# Side-chain changes in a minibinder against a beta-lactamase hydrolase-like protein

The target is the beta-lactamase hydrolase-like protein phosphatase-like domain-containing protein from Alteromonadaceae.

Target sequence: MELKQLDDFVYVSGQINKEHVARLAEMGFGHIVCNRPDGEVEDQPGYEQIASEADKYGMSCLYVPIVSSDITATHIRTMSHALKTSKLTLIYCRSGNRSTIMWALCSVAAGEPVDEVIKRARNAGFDVSKALSPFSS

Starting binder, 87 residues: EEEEEEEEEEEDYLKLLNYMKNIMELYFENFDFDKNKTPQEKFDNFFDLAKSLYFADDDDDDDDDEFFESNREDFYKLFLIELKKKQ

Folding the sequences together gives this model.
Amino acid sequence: MELKQLDDFVYVSGQINKEHVARLAEMGFGHIVCNRPDGEVEDQPGYEQIASEADKYGMSCLYVPIVSSDITATHIRTMSHALKTSKLTLIYCRSGNRSTIMWALCSVAAGEPVDEVIKRARNAGFDVSKALSPFSS
Amino acid sequence: EEEEEEEEEEEDYLKLLNYMKNIMELYFENFDFDKNKTPQEKFDNFFDLAKSLYFADDDDDDDDDEFFESNREDFYKLFLIELKKKQ
């Protein structure tokens, strides 16, 4: 499990499994947001499997599945609500790219400077500069 | 054979068209706040956003975005129509 930090409270990763949930709990995480639709690949751990495991540790979970070709304003609003917490939060999809883009759009929509959001994503290994073109000068 | 290819191409275009309409709504609701930008500048920003989201699934085997780019002018015309509705 390779965690990449996006901001003070939000970390991103690729797909996680039940053993990773136990480690996240030990690290003090309190919230997980799944951005990967169930069934993308045959052997994919399902959201309910992850959420059931997280519940054992008192962690909350939300399912905000993102299909890149079907992103809507509702997805942005739902993700924004999912990220309104003071808990350490893991967001994940297949590789973390979709999750990072969603985090970036939510962050800029909430007033974070575009330059800082791009820099934080790049430090985590993701390029969100084109997704944030509407906010760039 | 040719009939099946034409139906598949039309279906792919309709999916892209529906996607672009959804992202236009996203753009106009949340990201169209700079009144100093020209319609072309707004479209260029919208198009970059839409393209980034369309290819966000980390498919390293995506060859190119020619399908997306070859429809750019059609989407610009659609964008202008939708932009006028918001004014």

All structures and binding outcomes described here were predicted by computation, not measured.

## L49D

L49, in the binder's second helix, rested against target A131 and P134. When L49D was introduced into the starting design, the first reference, predicted binding was weakened, and the change was dropped.

The variant could not be placed reliably on the target. Alanine and proline side chains offer a carboxylate no polar partner, so aspartate probably paid for shedding water while losing leucine's hydrophobic contact.

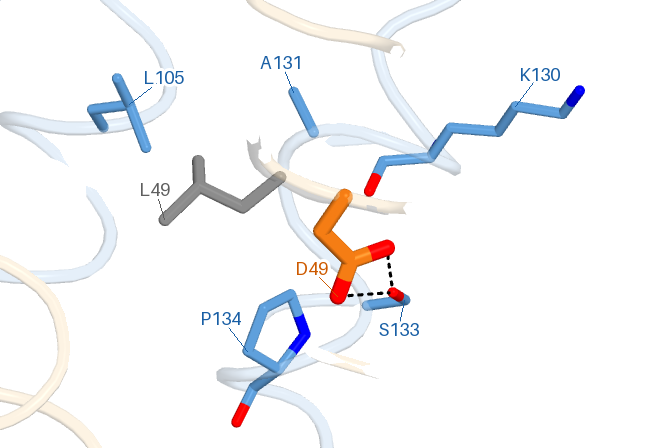
L49D near target L105, K130, A131, S133 and P134, with the old side chain in gray, the new one in orange and target residues in blue. These views use one predicted model apiece and draw its polar contacts as dashes; the discussion ignores those that don't recur across predictions.

## I23S

I23, in the binder's first helix, lay against target loop residue I71. In the I23S variant, the modelled bond with the target was about as strong as in the reference, which stayed in place.

Serine made no lasting contact. The isoleucine pairing was apparently dispensable, perhaps because binder L53 also covered target I71.

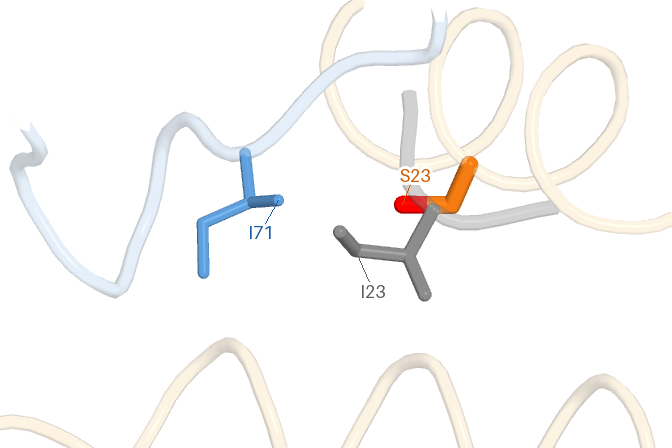
I23S beside target I71.

## D58L

D58, in an acidic binder loop, only grazed target R94. Put simply, D58L was predicted to leave the binder sticking much as before, and it was not kept.

Leucine found no regular partner. Opposite charges can attract, but this aspartate seems to have been too peripheral for its loss to matter.

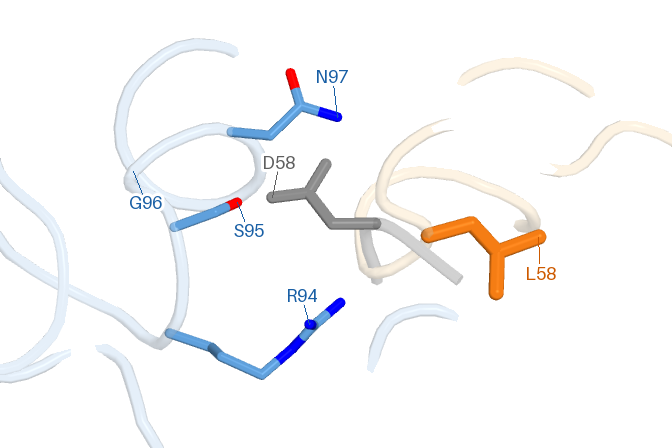
D58L near target R94, S95, G96 and N97.

## L26V/Y54F

In the binder's first helix, L26 touched target A73 and I76. In the second, Y54 lay against target S69 and made a backbone hydrogen bond to target S68. The predicted effect of L26V/Y54F on binding was positive, and this variant became the reference.

V26 kept leucine's partners and added target T72, while F54 stayed against S69 without the hydrogen bond. Nearby, binder N30 reached target A109, and binder F31 gained target V108 and A109. Binder Y27 and F31 left target P134, and binder F33 left target F135. The shorter valine may have let the first helix settle differently, but neither change was tested alone.

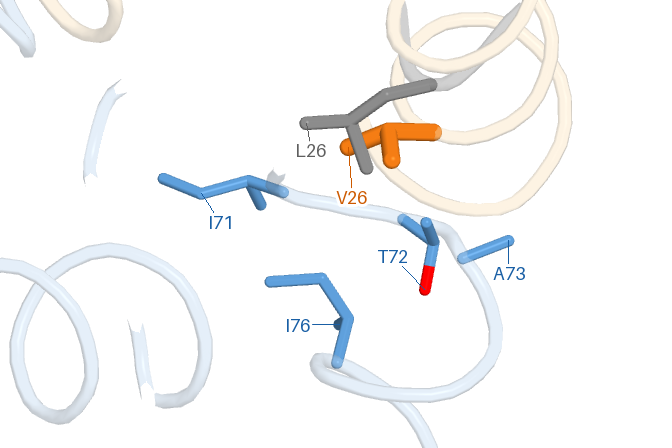
L26V beside target I71, T72, A73 and I76.

## E25K/F31N/D48Q

In the binder's first helix, E25 touched target A73, and F31 lay among target L105, V108, A109 and F135. Binder D48, in the second helix, brushed target P134. With E25K/F31N/D48Q, predicted affinity fell sharply, and the reference was retained.

No dependable binding arrangement emerged. F31N is the natural suspect, since a small polar amide cannot replace an aromatic ring in a hydrophobic patch, although the other changes may have contributed.

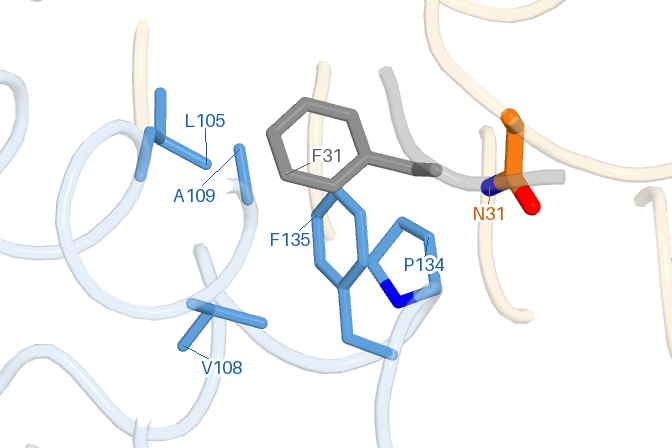
F31N near target L105, V108, A109, P134 and F135.

## N22T/V26S

Binder N22 touched target T72, and V26, a helical turn further on, contacted target T72, A73 and I76. In the N22T/V26S variant, predicted recognition of the target was far poorer than in the reference, so both changes were discarded.

The model gave no trustworthy complex. Leucine and valine had both been accommodated at position 26, suggesting that serine was too small and polar to cover target I76. The part played by N22T could not be separated out.

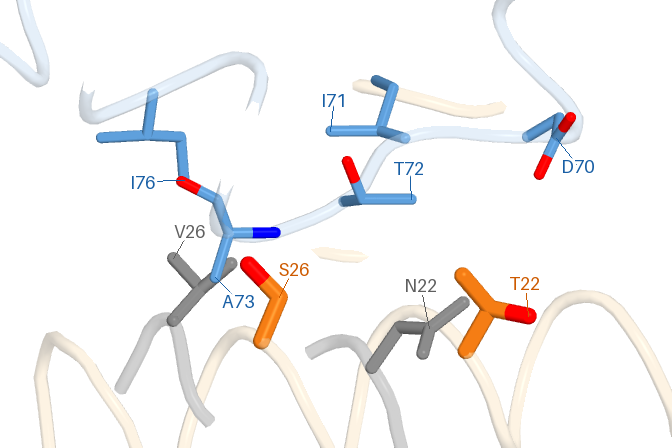
V26S and N22T near target D70, I71, T72, A73 and I76.

## I23N/N30S/N45Y

Binder I23 touched target I71, and binder N30 touched target A109. N45, in the binder's second helix, lay against target P134 and hydrogen-bonded to its backbone. When I23N/N30S/N45Y was introduced into the reference, computed binding was greatly weakened, and none of the changes was kept.

The binder's placement became uncertain. Since serine had been tolerated at position 23, losing isoleucine alone seems an insufficient explanation. Tyrosine may have crowded the target near P134 while removing asparagine's hydrogen bond, but the cause remained unresolved.

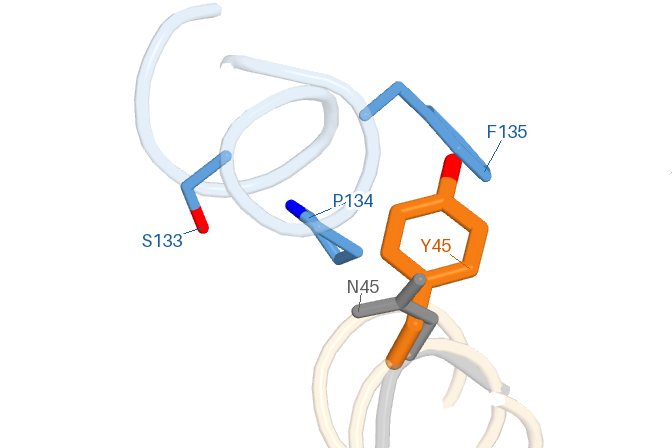
N45Y near target S133, P134 and F135, with the variant laid onto the earlier design's pose.

## E29Q

E29, in the binder's first helix, formed a salt bridge with target R77. In the E29Q variant, the predicted bond with the target was weaker than in the reference, so glutamate stayed.

Glutamine still hydrogen-bonded to R77. Because it has nearly the same shape as glutamate but no charge, this comparison suggests that the negative charge itself was valuable opposite the arginine.

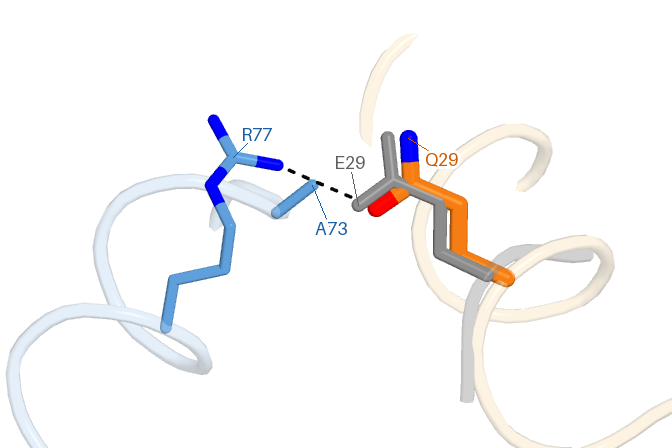
E29Q beside target A73 and R77.

## K37F

K37, in the loop between the binder's first two helices, made only glancing contact with target P134. Put simply, K37F left the binder's expected grip about the same, and it was not adopted.

Phenylalanine did not settle onto the target. Elsewhere, binder E29 came to rest against target R77 and binder D48 against target P134, without evident benefit. A hydrophobic ring presumably offers little where it has no surface to cover.

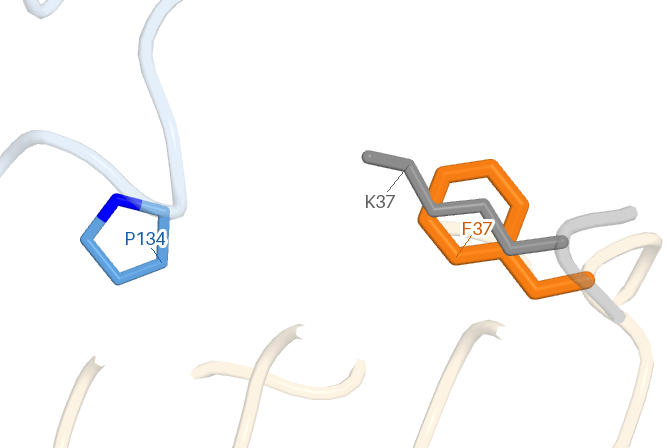
K37F near target P134.

## K37R

The same binder lysine, at the fringe of target P134, was next replaced by arginine. The predicted effect of K37R on binding was essentially neutral, and lysine remained.

Arginine also lacked a stable partner. With similar results whether the charge was kept or removed, position 37 appeared to lie outside the working interface.

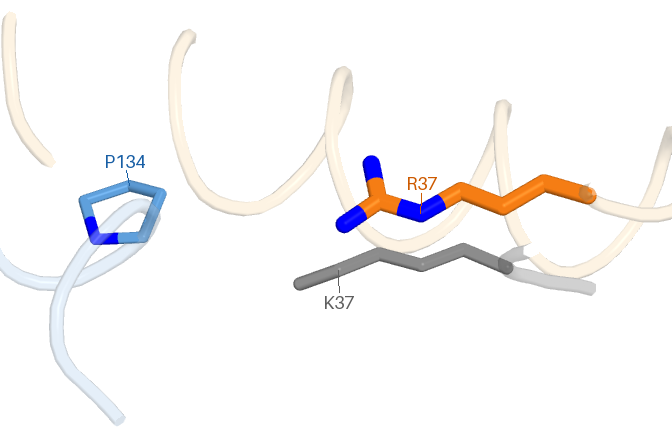
K37R near target P134.

## N18K

N18, in the binder's first helix, had no consistent contact with the target. Once the binder carried N18K, its predicted affinity rose, and the variant became the reference.

Lysine made no consistent contact either, so the contacts do not explain the gain. Lysine suits helices better than asparagine and would slightly offset this binder's strong negative charge, but both explanations are conjecture.

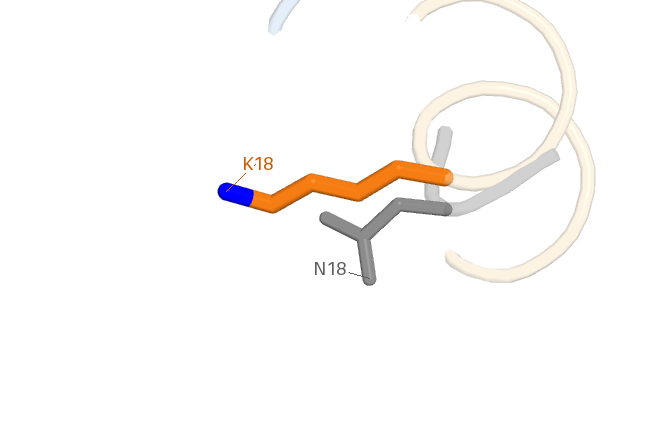
N18K, with no target residue close enough to be drawn.

## Y19S

Y19, in the binder's first helix, lay against target loop residue S69. In the Y19S variant, modelled recognition of the target was roughly equal to that of the reference, which was kept.

Serine hydrogen-bonded to the backbone of target S69, and binder N22 gained a hydrogen bond to target D70, while binder I23 lost touch with target I71. New polar contacts may have balanced the lost packing along this loop.

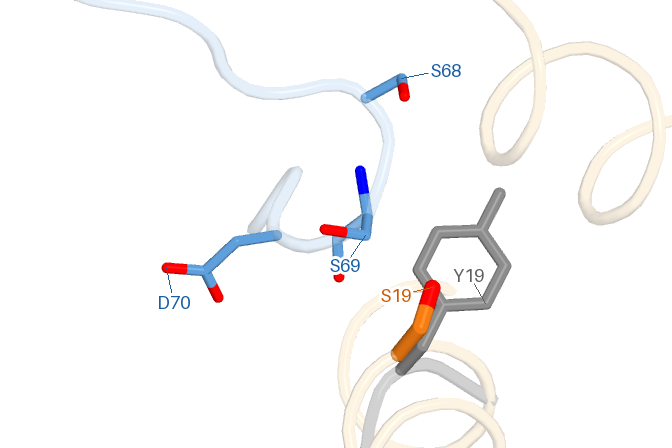
Y19S beside target S68, S69 and D70.

## D48S

D48, in the binder's second helix, was only just in contact with target P134. When D48S was introduced into the reference, predicted binding improved, and the change was carried forward.

Serine lightly brushed target K130 and P134, hardly enough to explain the gain. A small neutral residue may be easier to accommodate at this rim than a carboxylate. Glutamine had also removed the charge, but its accompanying changes obscured its own effect.

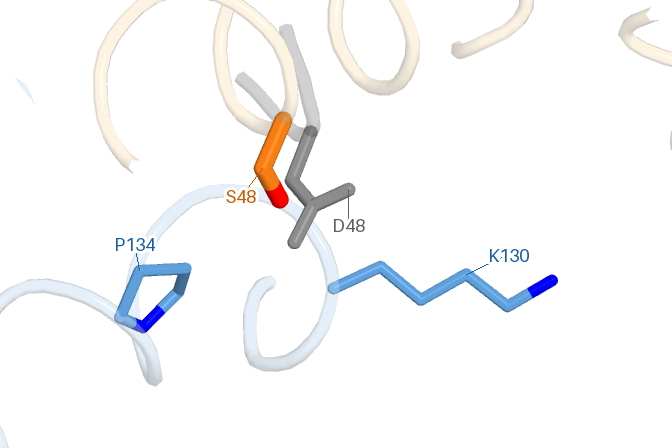
D48S near target K130 and P134.

## Y27F

Y27, in the binder's first helix, now rested on target F135. In the Y27F variant, the computed bond with the target was about as strong as in the reference, and tyrosine was retained.

Phenylalanine kept the same contact. The ring probably supplied the interaction, with little contribution from the hydroxyl.

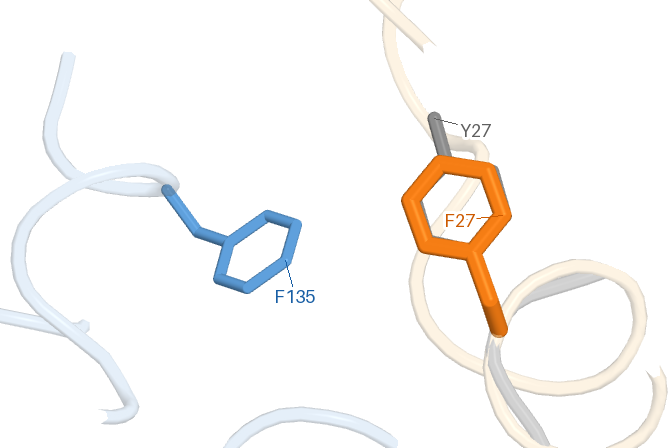
Y27F beside target F135.

## N30F/N45K/S52A

Binder N30 touched target A109, and binder N45 now touched target F135. S52, in the binder's second helix, lay against target K130 and A131 and hydrogen-bonded to the K130 backbone. Put simply, N30F/N45K/S52A was predicted to make the binder stick more tightly, and all three changes entered the reference.

F30 spread across target A73, I76, R77 and A109. K45 remained against target F135, and A52 kept serine's packing without its hydrogen bond. The ring's broader coverage is an appealing explanation, but lysine and alanine also favor helices, and no variant isolated the source of the gain.

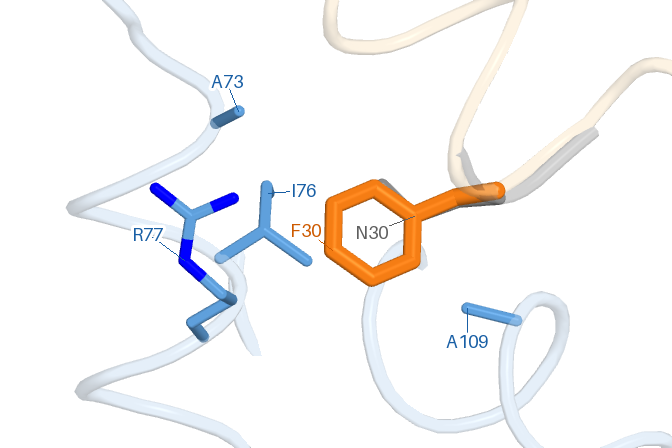
N30F among target A73, I76, R77 and A109.

## E25L/L53W

Binder E25 by now only skimmed target A73, while L53, in the binder's second helix, sat against target I71 and L105. The predicted effect of E25L/L53W on binding was strongly negative, and the pair was rejected.

L25 had no lasting contact. W53 kept leucine's partners and added target A131, including a hydrogen bond to its backbone. Binder N22 gained a hydrogen bond to the backbone of target I71, and binder F31 gained target I76 and A109. However, binder Y27 and K45 lost target F135, and binder L49 lost target A131.

The bulky tryptophan may have displaced its neighbors, showing how new contacts can accompany a poorer fit. A cost from replacing E25 cannot be excluded, especially as the E25K-containing variant had also fared badly.

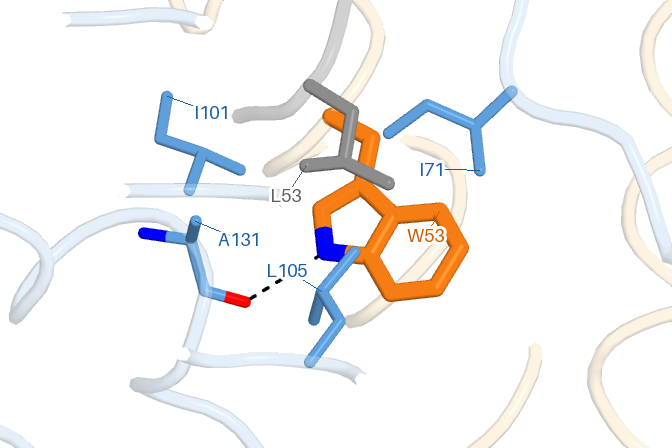
L53W among target I71, I101, L105 and A131.

## F30Q/L49H

Binder F30 covered target A73, I76, R77 and A109, and binder L49 touched target A131 and F135. With F30Q/L49H, the binder's expected affinity fell steeply, and the reference stood.

The complex could not be modelled with confidence. Both changes put polar groups against largely nonpolar surfaces. Earlier references had accommodated asparagine at position 30, whereas L49D alone had been unfavorable, so histidine at 49 is a plausible cause, perhaps compounded by losing the ring at 30.

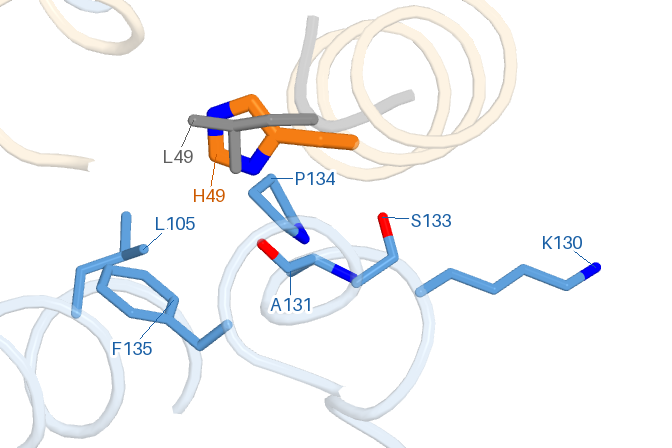
L49H near target L105, K130, A131, S133, P134 and F135.

## E4S

E4, in the glutamate run that begins the binder's first helix, had no regular target partner. In the E4S variant, predicted recognition was about equal to that of the reference, and the change was not kept.

Serine likewise stayed clear of the target. Removing one charge among many, away from the interface, probably altered little.

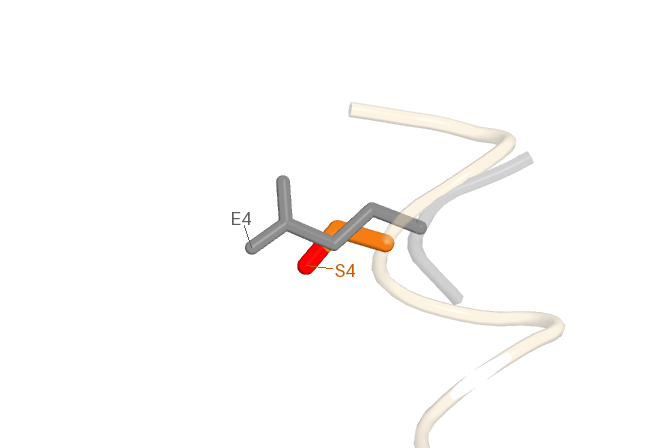
E4S, with no target residue near enough to be drawn.

## The final design

The best design combined N18K/L26V/N30F/N45K/D48S/S52A/Y54F. It was predicted to bind far better than the starting design, with a confidently modelled interface.

Final binder sequence: EEEEEEEEEEEDYLKLLKYMKNIMEVYFEFFDFDKNKTPQEKFDKFFSLAKALFFADDDDDDDDDEFFESNREDFYKLFLIELKKKQ

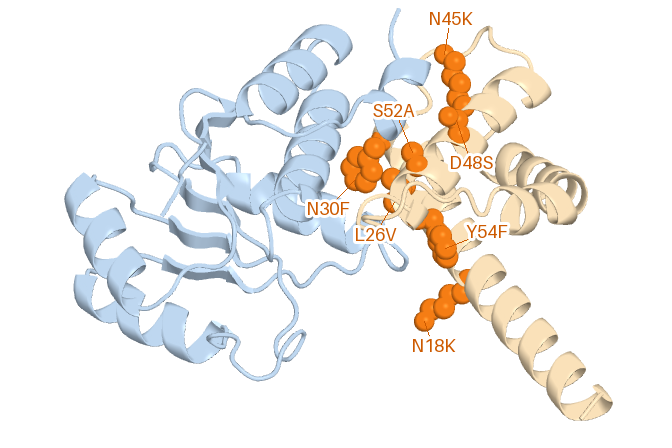
The whole final complex, with the target in pale blue, the binder in pale orange and side chains that differ from the start as orange spheres.

## What this target wants from a binder

The predictions favored hydrophobic coverage of the target's nonpolar surface. On the binder's first helix, that meant valine at 26 against target T72, A73 and I76, phenylalanine at 30 spanning target A73, I76, R77 and A109, and phenylalanine at 31 against target L105, V108 and F135. Either tyrosine or phenylalanine served at 27 beside target F135. On the second helix, leucine was favored at 49 against target A131 and F135, and at 53 against target I71 and L105. Much of this evidence came from combined changes, with the most direct support at position 49.

Around that core, the predictions favored a negative charge at binder position 29 opposite target R77, serine at 48, and lysine at 18 for reasons that remained unclear. Binder K45, A52 and F54 belonged to improved variants but were never tested alone. The final model also paired binder D57 with target R98 and binder D61 with target K130, and showed backbone hydrogen bonds from binder F54 to target S68, now restored, and from binder A56 to target N97. The individual value of these links was untested.

Binder positions 4, 19, 23, 37 and 58 tolerated the single changes tried. The predictions argued against aspartate at 49 and against neutralizing E29. With less certainty, they also disfavored polar replacements at 26, 30 and 31, histidine at 49, and bulky aromatic residues at 45 and 53.